Mutating a minibinder against an ATP synthase delta/epsilon protein

The target is the ATP synthase F1 complex delta/epsilon subunit N-terminal domain-containing protein from an Omnitrophica bacterium.

Target sequence: MKLIILTSRERLYRDEVKEAILPGRDGELSVWDFHQPFLCRLRRGYIEAVKPGAGSARPARLFLVKDGLAKMRGNVLTVLAEV

Starting binder sequence: MSDERIDALLDEALEELIARLKEVLAKAPGGERVDPALLEEAIESARAELAAIKRMAEEKNWSEEELKAYLKLWIEMELDFIRNFIEEELRRSQ

Modelled complex:
Amino acid sequence: MKLIILTSRERLYRDEVKEAILPGRDGELSVWDFHQPFLCRLRRGYIEAVKPGAGSARPARLFLVKDGLAKMRGNVLTVLAEV
Amino acid sequence: MSDERIDALLDEALEELIARLKEVLAKAPGGERVDPALLEEAIESARAELAAIKRMAEEKNWSEEELKAYLKLWIEMELDFIRNFIEEELRRSQ
């Protein structure tokens, strides 16, 4: 699945990921390929981007956000983040 | 900022998004093969997203400039999504 993270100042991330873990207002949300469509408000916390191909390896990127809006549609996860 | 001004900016952003989406679909190679329902789906999704942006702007007490900057970013995001979708459709049709 493609993960895109944008802020008002810059694009923080655009790449293929195996999983994204979001700090949703209703709790932590794990997003995988072909997850059903959703719109979710974020809370302060970390977005974790887990790269593919990591058998026992755990290549992850972390993005600290204060707030945001995450949208899943068409196997693309897009985040408008406040940092 | 007044509620009426927030609503006006949201309406302007939606109007701009719709015009820009139609332009991208009309200009892109293979854009005519894109299902017309995709545009309607994008508009419906955009209304829900704008409602969320309004709640965020009210909660954070954004200035007009802050809301405008966020709406420009939101439009760019939707356009990037559509361009990526068109590129994937073209790649699959080869």
């Amino acid at each position: 699945m493609k993960l895109i993270i944008l802020t008002s100042r810059e694009r923080l991330y655009r790449d293929e990921v195996k999983e994204a873990i979001l700090p949703g207002r209703d709790g932590e949300l794990s997003v995988w390929d072909f997850h059903q469509p959703f719109l979710c408000r974020l809370r302060r916390g970390y977005i974790e981007a887990v790269k593919p191909g990591a058998g026992s390896a755990r290549p992850a990127r972390l993005f600290l956000v204060k707030d945001g809006l995450a949208k899943m549609r068409g196997n693309v996860l897009t985040v408008l983040a406040e940092v | 900022m007044s509620d009426e001004r927030i609503d006006a900016l949201l309406d302007e952003a939606l109007e701009e998004l719709i015009a820009r989406l139609k332009e991208v679909l009309a200009k892109a190679p293979g854009g005519e093969r894109v299902d017309p329902a995709l545009l309607e789906e994008a508009i419906e999704s955009a209304r829900a997203e704008l409602a969320a942006i309004k709640r965020m702007a009210e909660e954070k007490n954004w200035s007009e400039e802050e809301l405008k900057a966020y709406l420009k970013l939101w439009i760019e995001m939707e356009l990037d999504f559509i361009r990526n979708f068109i590129e994937e459709e073209l790649r699959r049709s080869q």

Every structure and outcome described here is a model's prediction, not an experimental result.

The first mutant has glutamate in place of the binder's Tyr70, on helix 3. Its predicted interface is worse than that of the parent, meaning the best design so far, here the starting sequence. Tyrosine rests against the target's Leu80 and hydrogen bonds to its backbone, whereas the mutant cannot be placed on the target with confidence. A charged group probably suits this nonpolar neighbor poorly, and the parent stands.

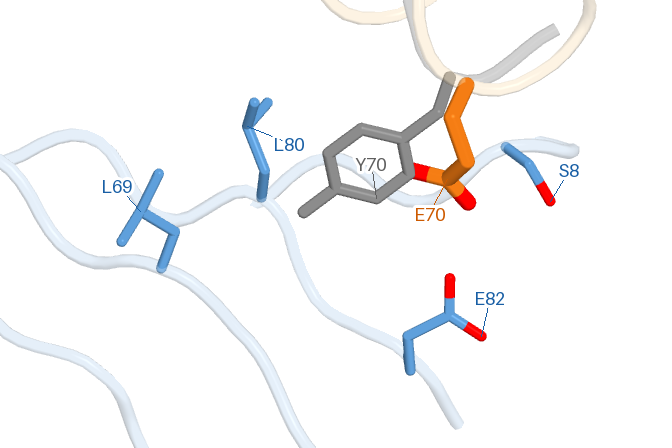
Glutamate (orange) in place of binder Tyr70 (gray), overlaid on the parent's pose, with target Ser8, Leu69, Leu80 and Glu82 in blue. Dashes in these pictures mark polar contacts in a single prediction; some don't hold up in repeat predictions, and the text doesn't count them.

For aspartate in place of Met56, on binder helix 2, the computed verdict is reduced binding. Methionine lies against the target's Arg41 and Gly68. Aspartate might seem a natural partner for arginine, but this mutant has no reliable pose. The short acid may give up packing while bringing negative charge near the target's Asp67. Met56 stays.

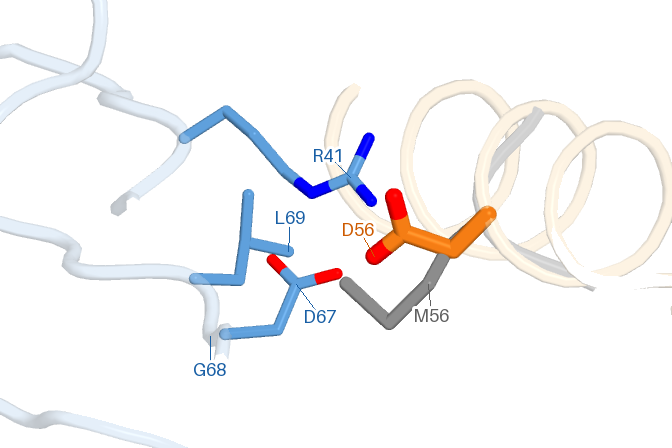
Aspartate in place of binder Met56, overlaid on the parent's pose, with target Arg41, Asp67, Gly68 and Leu69.

With glutamate in place of Lys60, also on binder helix 2, predicted affinity goes down. Lysine packs against the target's Asp67 and forms a salt bridge with it, and the mutant's position on the target is uncertain. Reversing the charge presumably turns attraction into repulsion, and the mutation is dropped.

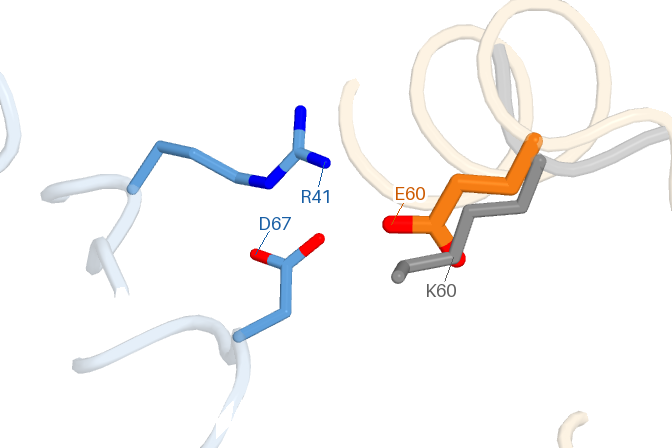
Glutamate in place of binder Lys60, overlaid on the parent's pose, with target Arg41 and Asp67.

Against the parent, glycine in place of Phe85, on binder helix 3, wins on predicted binding by a wide margin. Neither residue makes lasting contact with the target. Elsewhere, however, binder Glu41 gains a salt bridge with target Arg73, and binder Met77 settles against target Lys71. Removing the bulky ring may let the helices seat differently, an indirect benefit that could outweigh glycine's usual cost to a helix. This mutant becomes the parent.

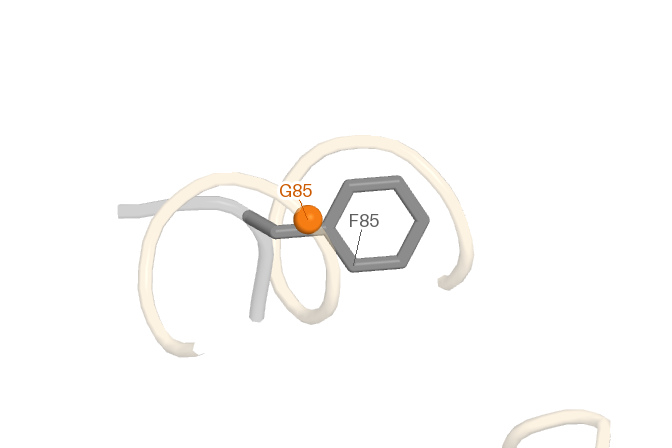
Glycine in place of binder Phe85, with the previous binder overlaid on the new pose and no target residue near enough to draw.

The modelled interface with leucine in place of Ile53, on binder helix 2, is worse than the parent's. Both isomers only graze the target's Leu69. Around them, binder Ser45 gains a hydrogen bond to target Arg73 and binder Tyr70 shifts its contacts, while binder Leu73 and Met77 lose their packing against target Thr7 and Lys71, respectively. These mixed changes offer no clear explanation. Ile53 is retained.

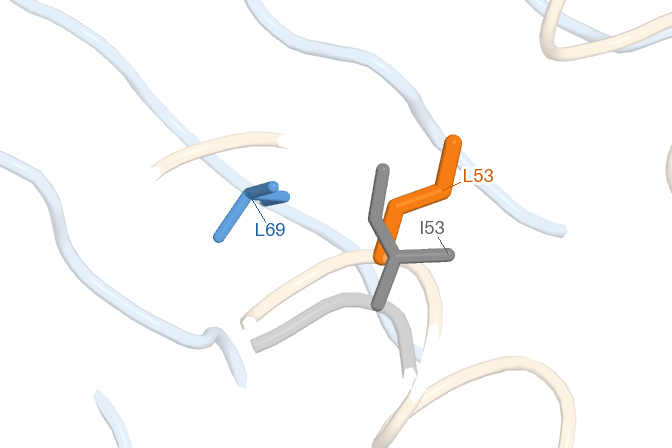
Leucine in place of binder Ile53, with target Leu69.

The verdict on glutamine in place of Phe81, on binder helix 3, is weaker predicted binding. The ring covers the target's Lys71, Arg73, Val76 and Thr78. Glutamine hydrogen bonds to Lys71 and Thr78 but packs against Lys71 alone, and the salt bridge from binder Glu41 to target Arg73 is among the contacts lost elsewhere. New hydrogen bonds apparently cannot replace a broad nonpolar face here, so Phe81 stays.

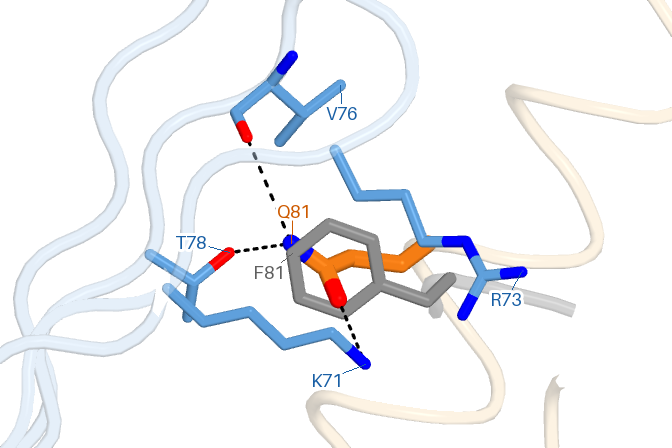
Glutamine in place of binder Phe81, with target Lys71, Arg73, Val76 and Thr78.

Predicted affinity for the mutant with methionine in place of binder Tyr70 goes up. Methionine gives up the hydrogen bond to the backbone of target Leu80 but still packs against that residue. Taken with the earlier glutamate result, this suggests that nonpolar contact matters more here than hydrogen bonding, and that a flexible chain may fit better than a ring. Met70 joins Gly85 in the parent.

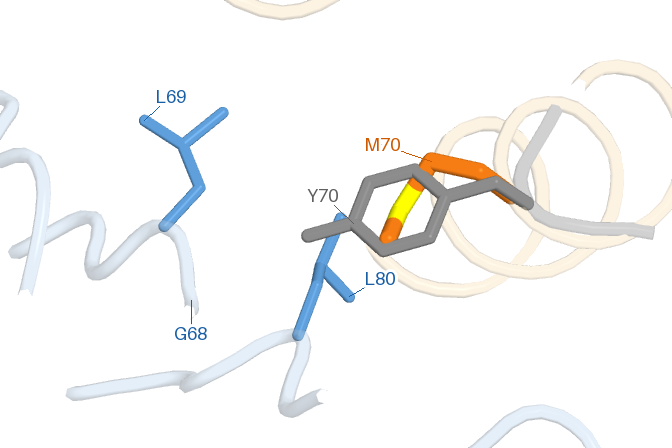
Methionine in place of binder Tyr70, with target Gly68, Leu69 and Leu80.

Isoleucine in place of Ala52, on binder helix 2, is expected to beat the parent on binding. Alanine reaches only the target's Leu69, whereas isoleucine also meets Leu39 and Arg41, and binder Glu49 and Ile53 now pack against that same Leu69. The wider nonpolar contact seems to outweigh two costs: binder Arg55 comes near the like-charged target Arg41, and binder Lys60 loses a salt bridge with target Glu82. Ile52 is carried forward.

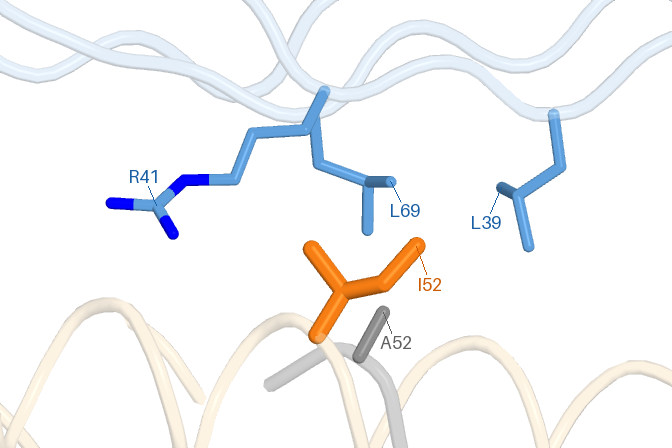
Isoleucine in place of binder Ala52, with target Leu39, Arg41 and Leu69.

Glutamate in place of binder Lys60, tried on this new parent, gives a far worse predicted interface. Lysine still pairs with the target's Asp67, and the mutant finds no convincing way to dock. The mutations accepted in the meantime apparently do not make up for setting one acid opposite another. Lys60 remains.

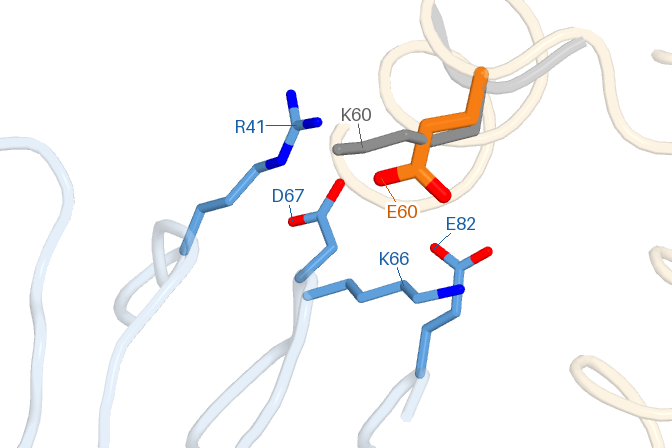
Glutamate in place of binder Lys60, overlaid on the parent's pose, with target Arg41, Lys66, Asp67 and Glu82.

For alanine in place of Leu73, on binder helix 3, the computed verdict is improved binding. Leucine presses against the target's Leu6, Thr7 and Ser8, which alanine merely brushes. Binder Met70 gains packing against target Ser8, as does binder Lys60 against target Glu82, although binder Met77 loses its packing with target Lys71 and Leu80. A smaller side chain beside this target loop may let its neighbors settle better. Ala73 enters the parent.

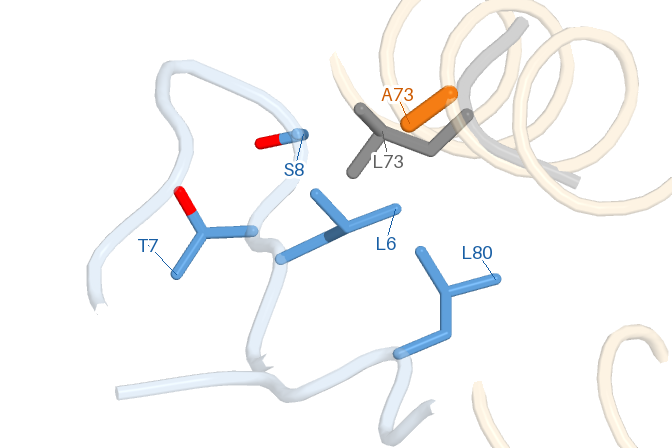
Alanine in place of binder Leu73, with target Leu6, Thr7, Ser8 and Leu80.

With glutamate in place of Ser45, on binder helix 2, predicted affinity falls. Serine hardly reaches the target's Lys71, while glutamate forms a salt bridge with target Arg73, so the contacts alone do not explain the result. One possibility is that binder Glu41, Glu49 and Glu78 already supply enough negative charge around this basic patch. Ser45 is kept.

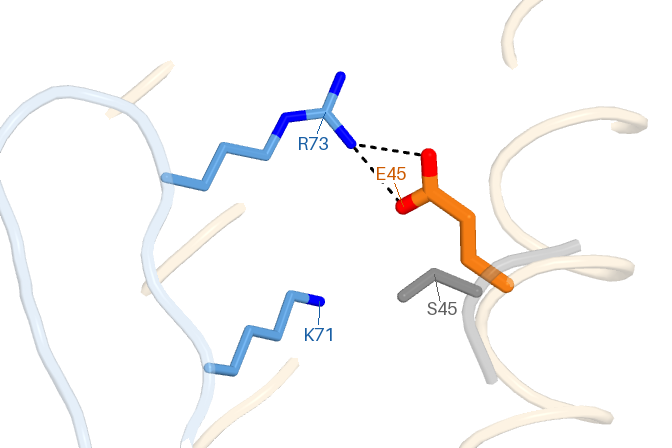
Glutamate in place of binder Ser45, with target Lys71 and Arg73.

Against the parent, tyrosine in place of Trp62, in a binder loop, roughly ties on predicted binding. Each residue lies against the target's Glu82 and hydrogen bonds to it, though the mutant loses packing between binder Lys60 and target Asp67. Both are aromatic hydrogen bond donors, which may be why either serves. With no clear gain, the parent keeps Trp62.

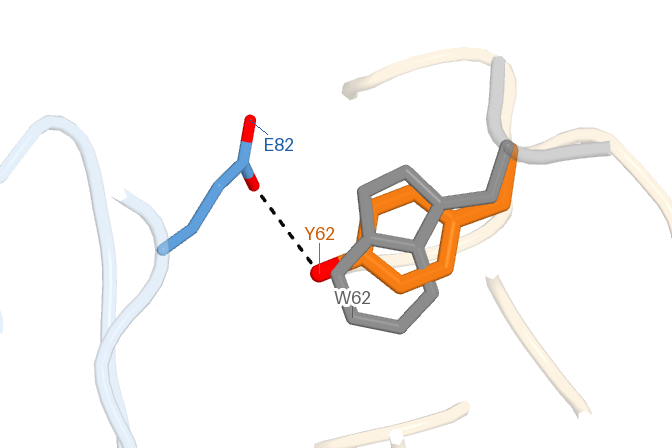
Tyrosine in place of binder Trp62, with target Glu82.

The modelled interface with glutamate in place of Arg55, on binder helix 2, is about equal to the parent's. Arginine makes only glancing contact with the target's Arg41, while glutamate forms a salt bridge with it. An ion pair at the edge of an interface competes with water, which may explain why this one adds so little. The parent is unchanged.

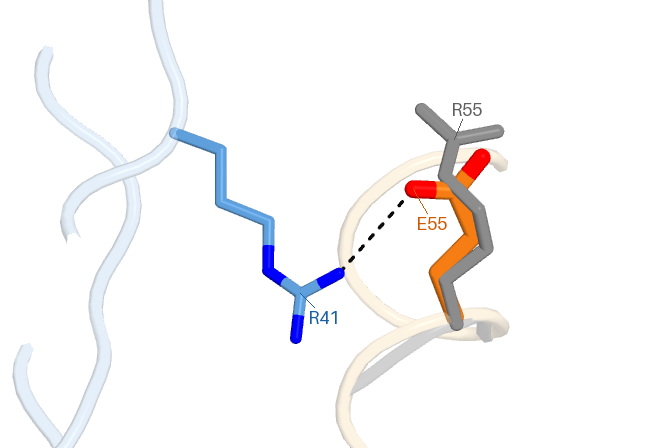
Glutamate in place of binder Arg55, with target Arg41.

The verdict on serine in place of Glu49, on binder helix 2, is essentially unchanged predicted binding. Glutamate packs against the target's Leu39, Leu69 and Lys71 and forms a salt bridge with that lysine, while serine keeps only the Leu39 contact. Binder Met77 may compensate, gaining contact with target Leu69, Lys71 and Leu80, even as binder Met70 lets go of Leu80. Glu49 stays.

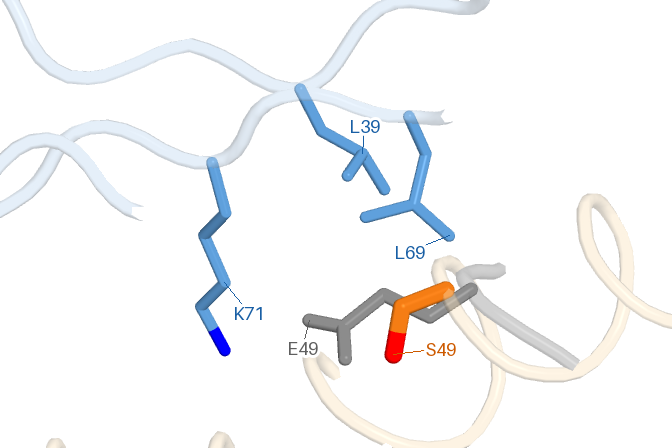
Serine in place of binder Glu49, with target Leu39, Leu69 and Lys71.

Predicted affinity for the mutant with glutamate in place of Ala42, on binder helix 2, drops sharply. Alanine has no consistent target contact, whereas glutamate forms salt bridges with the target's Lys71 and Arg73. Binder Met77 gains contact with target Leu6, but binder Lys60 loses its hydrogen bond to the backbone of target Lys66, and binder Phe81 comes away from target Thr78. The new ion pairs may pull the binder out of a better seating. Ala42 is retained.

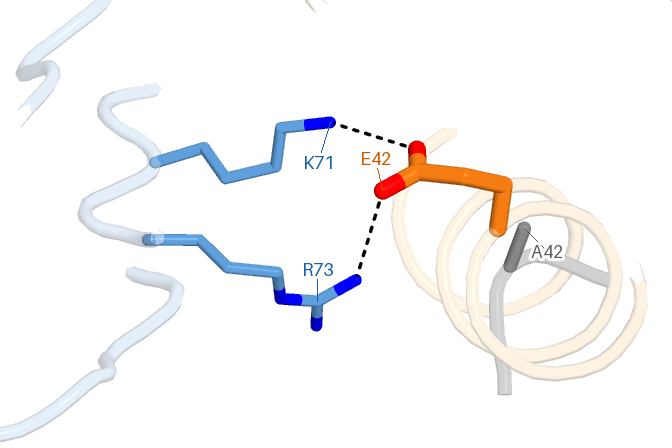
Glutamate in place of binder Ala42, with target Lys71 and Arg73.

Aspartate in place of binder Arg55 is expected to come out about level with the parent on binding. Like arginine, it only skims the target's Arg41. Since arginine, glutamate and aspartate fare alike, charge at this position appears to matter little, and the parent stands.

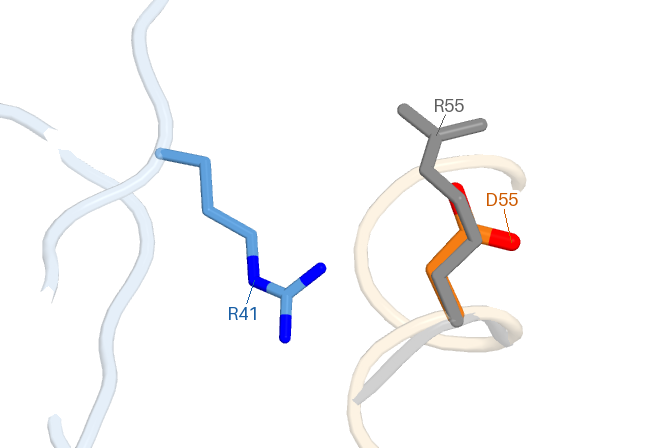
Aspartate in place of binder Arg55, with target Arg41.

The predicted interface with glutamine in place of Glu78, on binder helix 3, is worse than the parent's. A salt bridge with the target's Lys71 becomes a hydrogen bond, and binder Met77 gains packing against the same lysine. Because the two side chains are so close in size, the missing charge is the likely cause. Glu78 is kept.

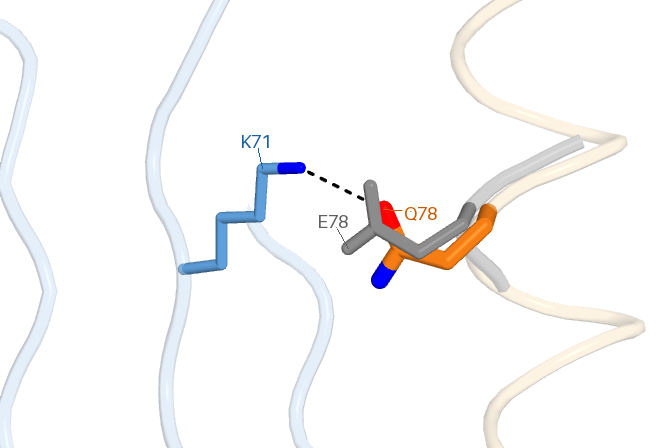
Glutamine in place of binder Glu78, with target Lys71.

For glutamate in place of binder Lys60, now in the parent carrying Ala73, the computed verdict is greatly reduced binding. Here lysine forms its salt bridge with target Asp67, packs against target Asp67 and Glu82, and hydrogen bonds to the backbone of target Lys66. The mutant again yields no trustworthy pose, consistent with repulsion from the two target acids, and is set aside.

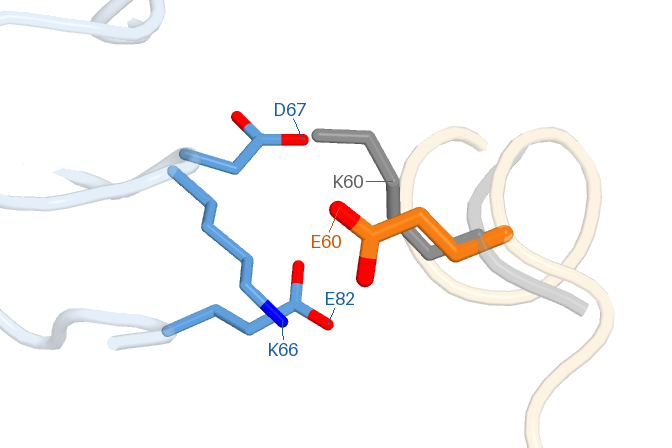
Glutamate in place of binder Lys60, overlaid on the parent's pose, with target Lys66, Asp67 and Glu82.

The best design overall has isoleucine in place of Ala52, methionine in place of Tyr70, alanine in place of Leu73 and glycine in place of Phe85. Its interface is modelled with confidence, and its predicted binding is far better than that of the starting design.

Final binder sequence: MSDERIDALLDEALEELIARLKEVLAKAPGGERVDPALLEEAIESARAELAIIKRMAEEKNWSEEELKAMLKAWIEMELDFIRNGIEEELRRSQ

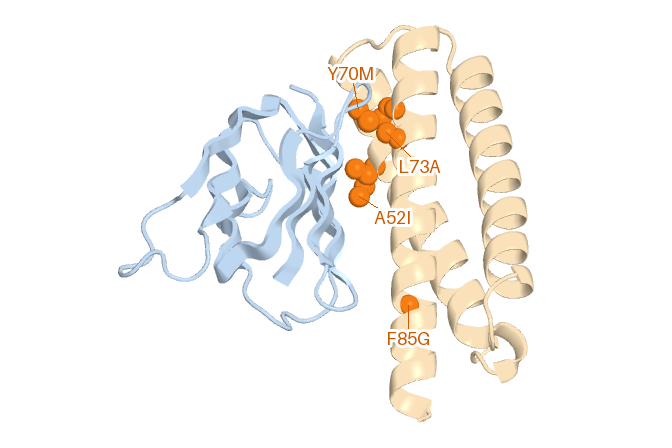
The whole final complex, with the target in pale blue, the binder in pale orange and the side chains that differ from the start as orange spheres.

Against this target, the predictions favor a binder that lays nonpolar side chains across the target's strands. Binder Ile52 covers target Leu39, Arg41 and Leu69, and binder Met56 lies against target Arg41 and Gly68. Binder Met70 and the untested Trp74 meet target Leu80, while the ring of binder Phe81 spans target Lys71, Arg73, Val76 and Thr78. Small residues are favored at binder positions 73 and 85, probably because they help the rest to fit, and isoleucine is preferred to leucine at 53.

The predictions also favor two specific charges on the binder: lysine at 60, facing target Asp67 and Glu82, and glutamate at 78, facing target Lys71. They tolerate tryptophan or tyrosine at binder position 62, glutamate or serine at 49, and either charge at 55. They disfavor the acids tried at binder positions 56, 60 and 70, glutamine at 78 or 81, and an extra glutamate at 42 or 45, even though each of those last two pairs with a basic residue on the target.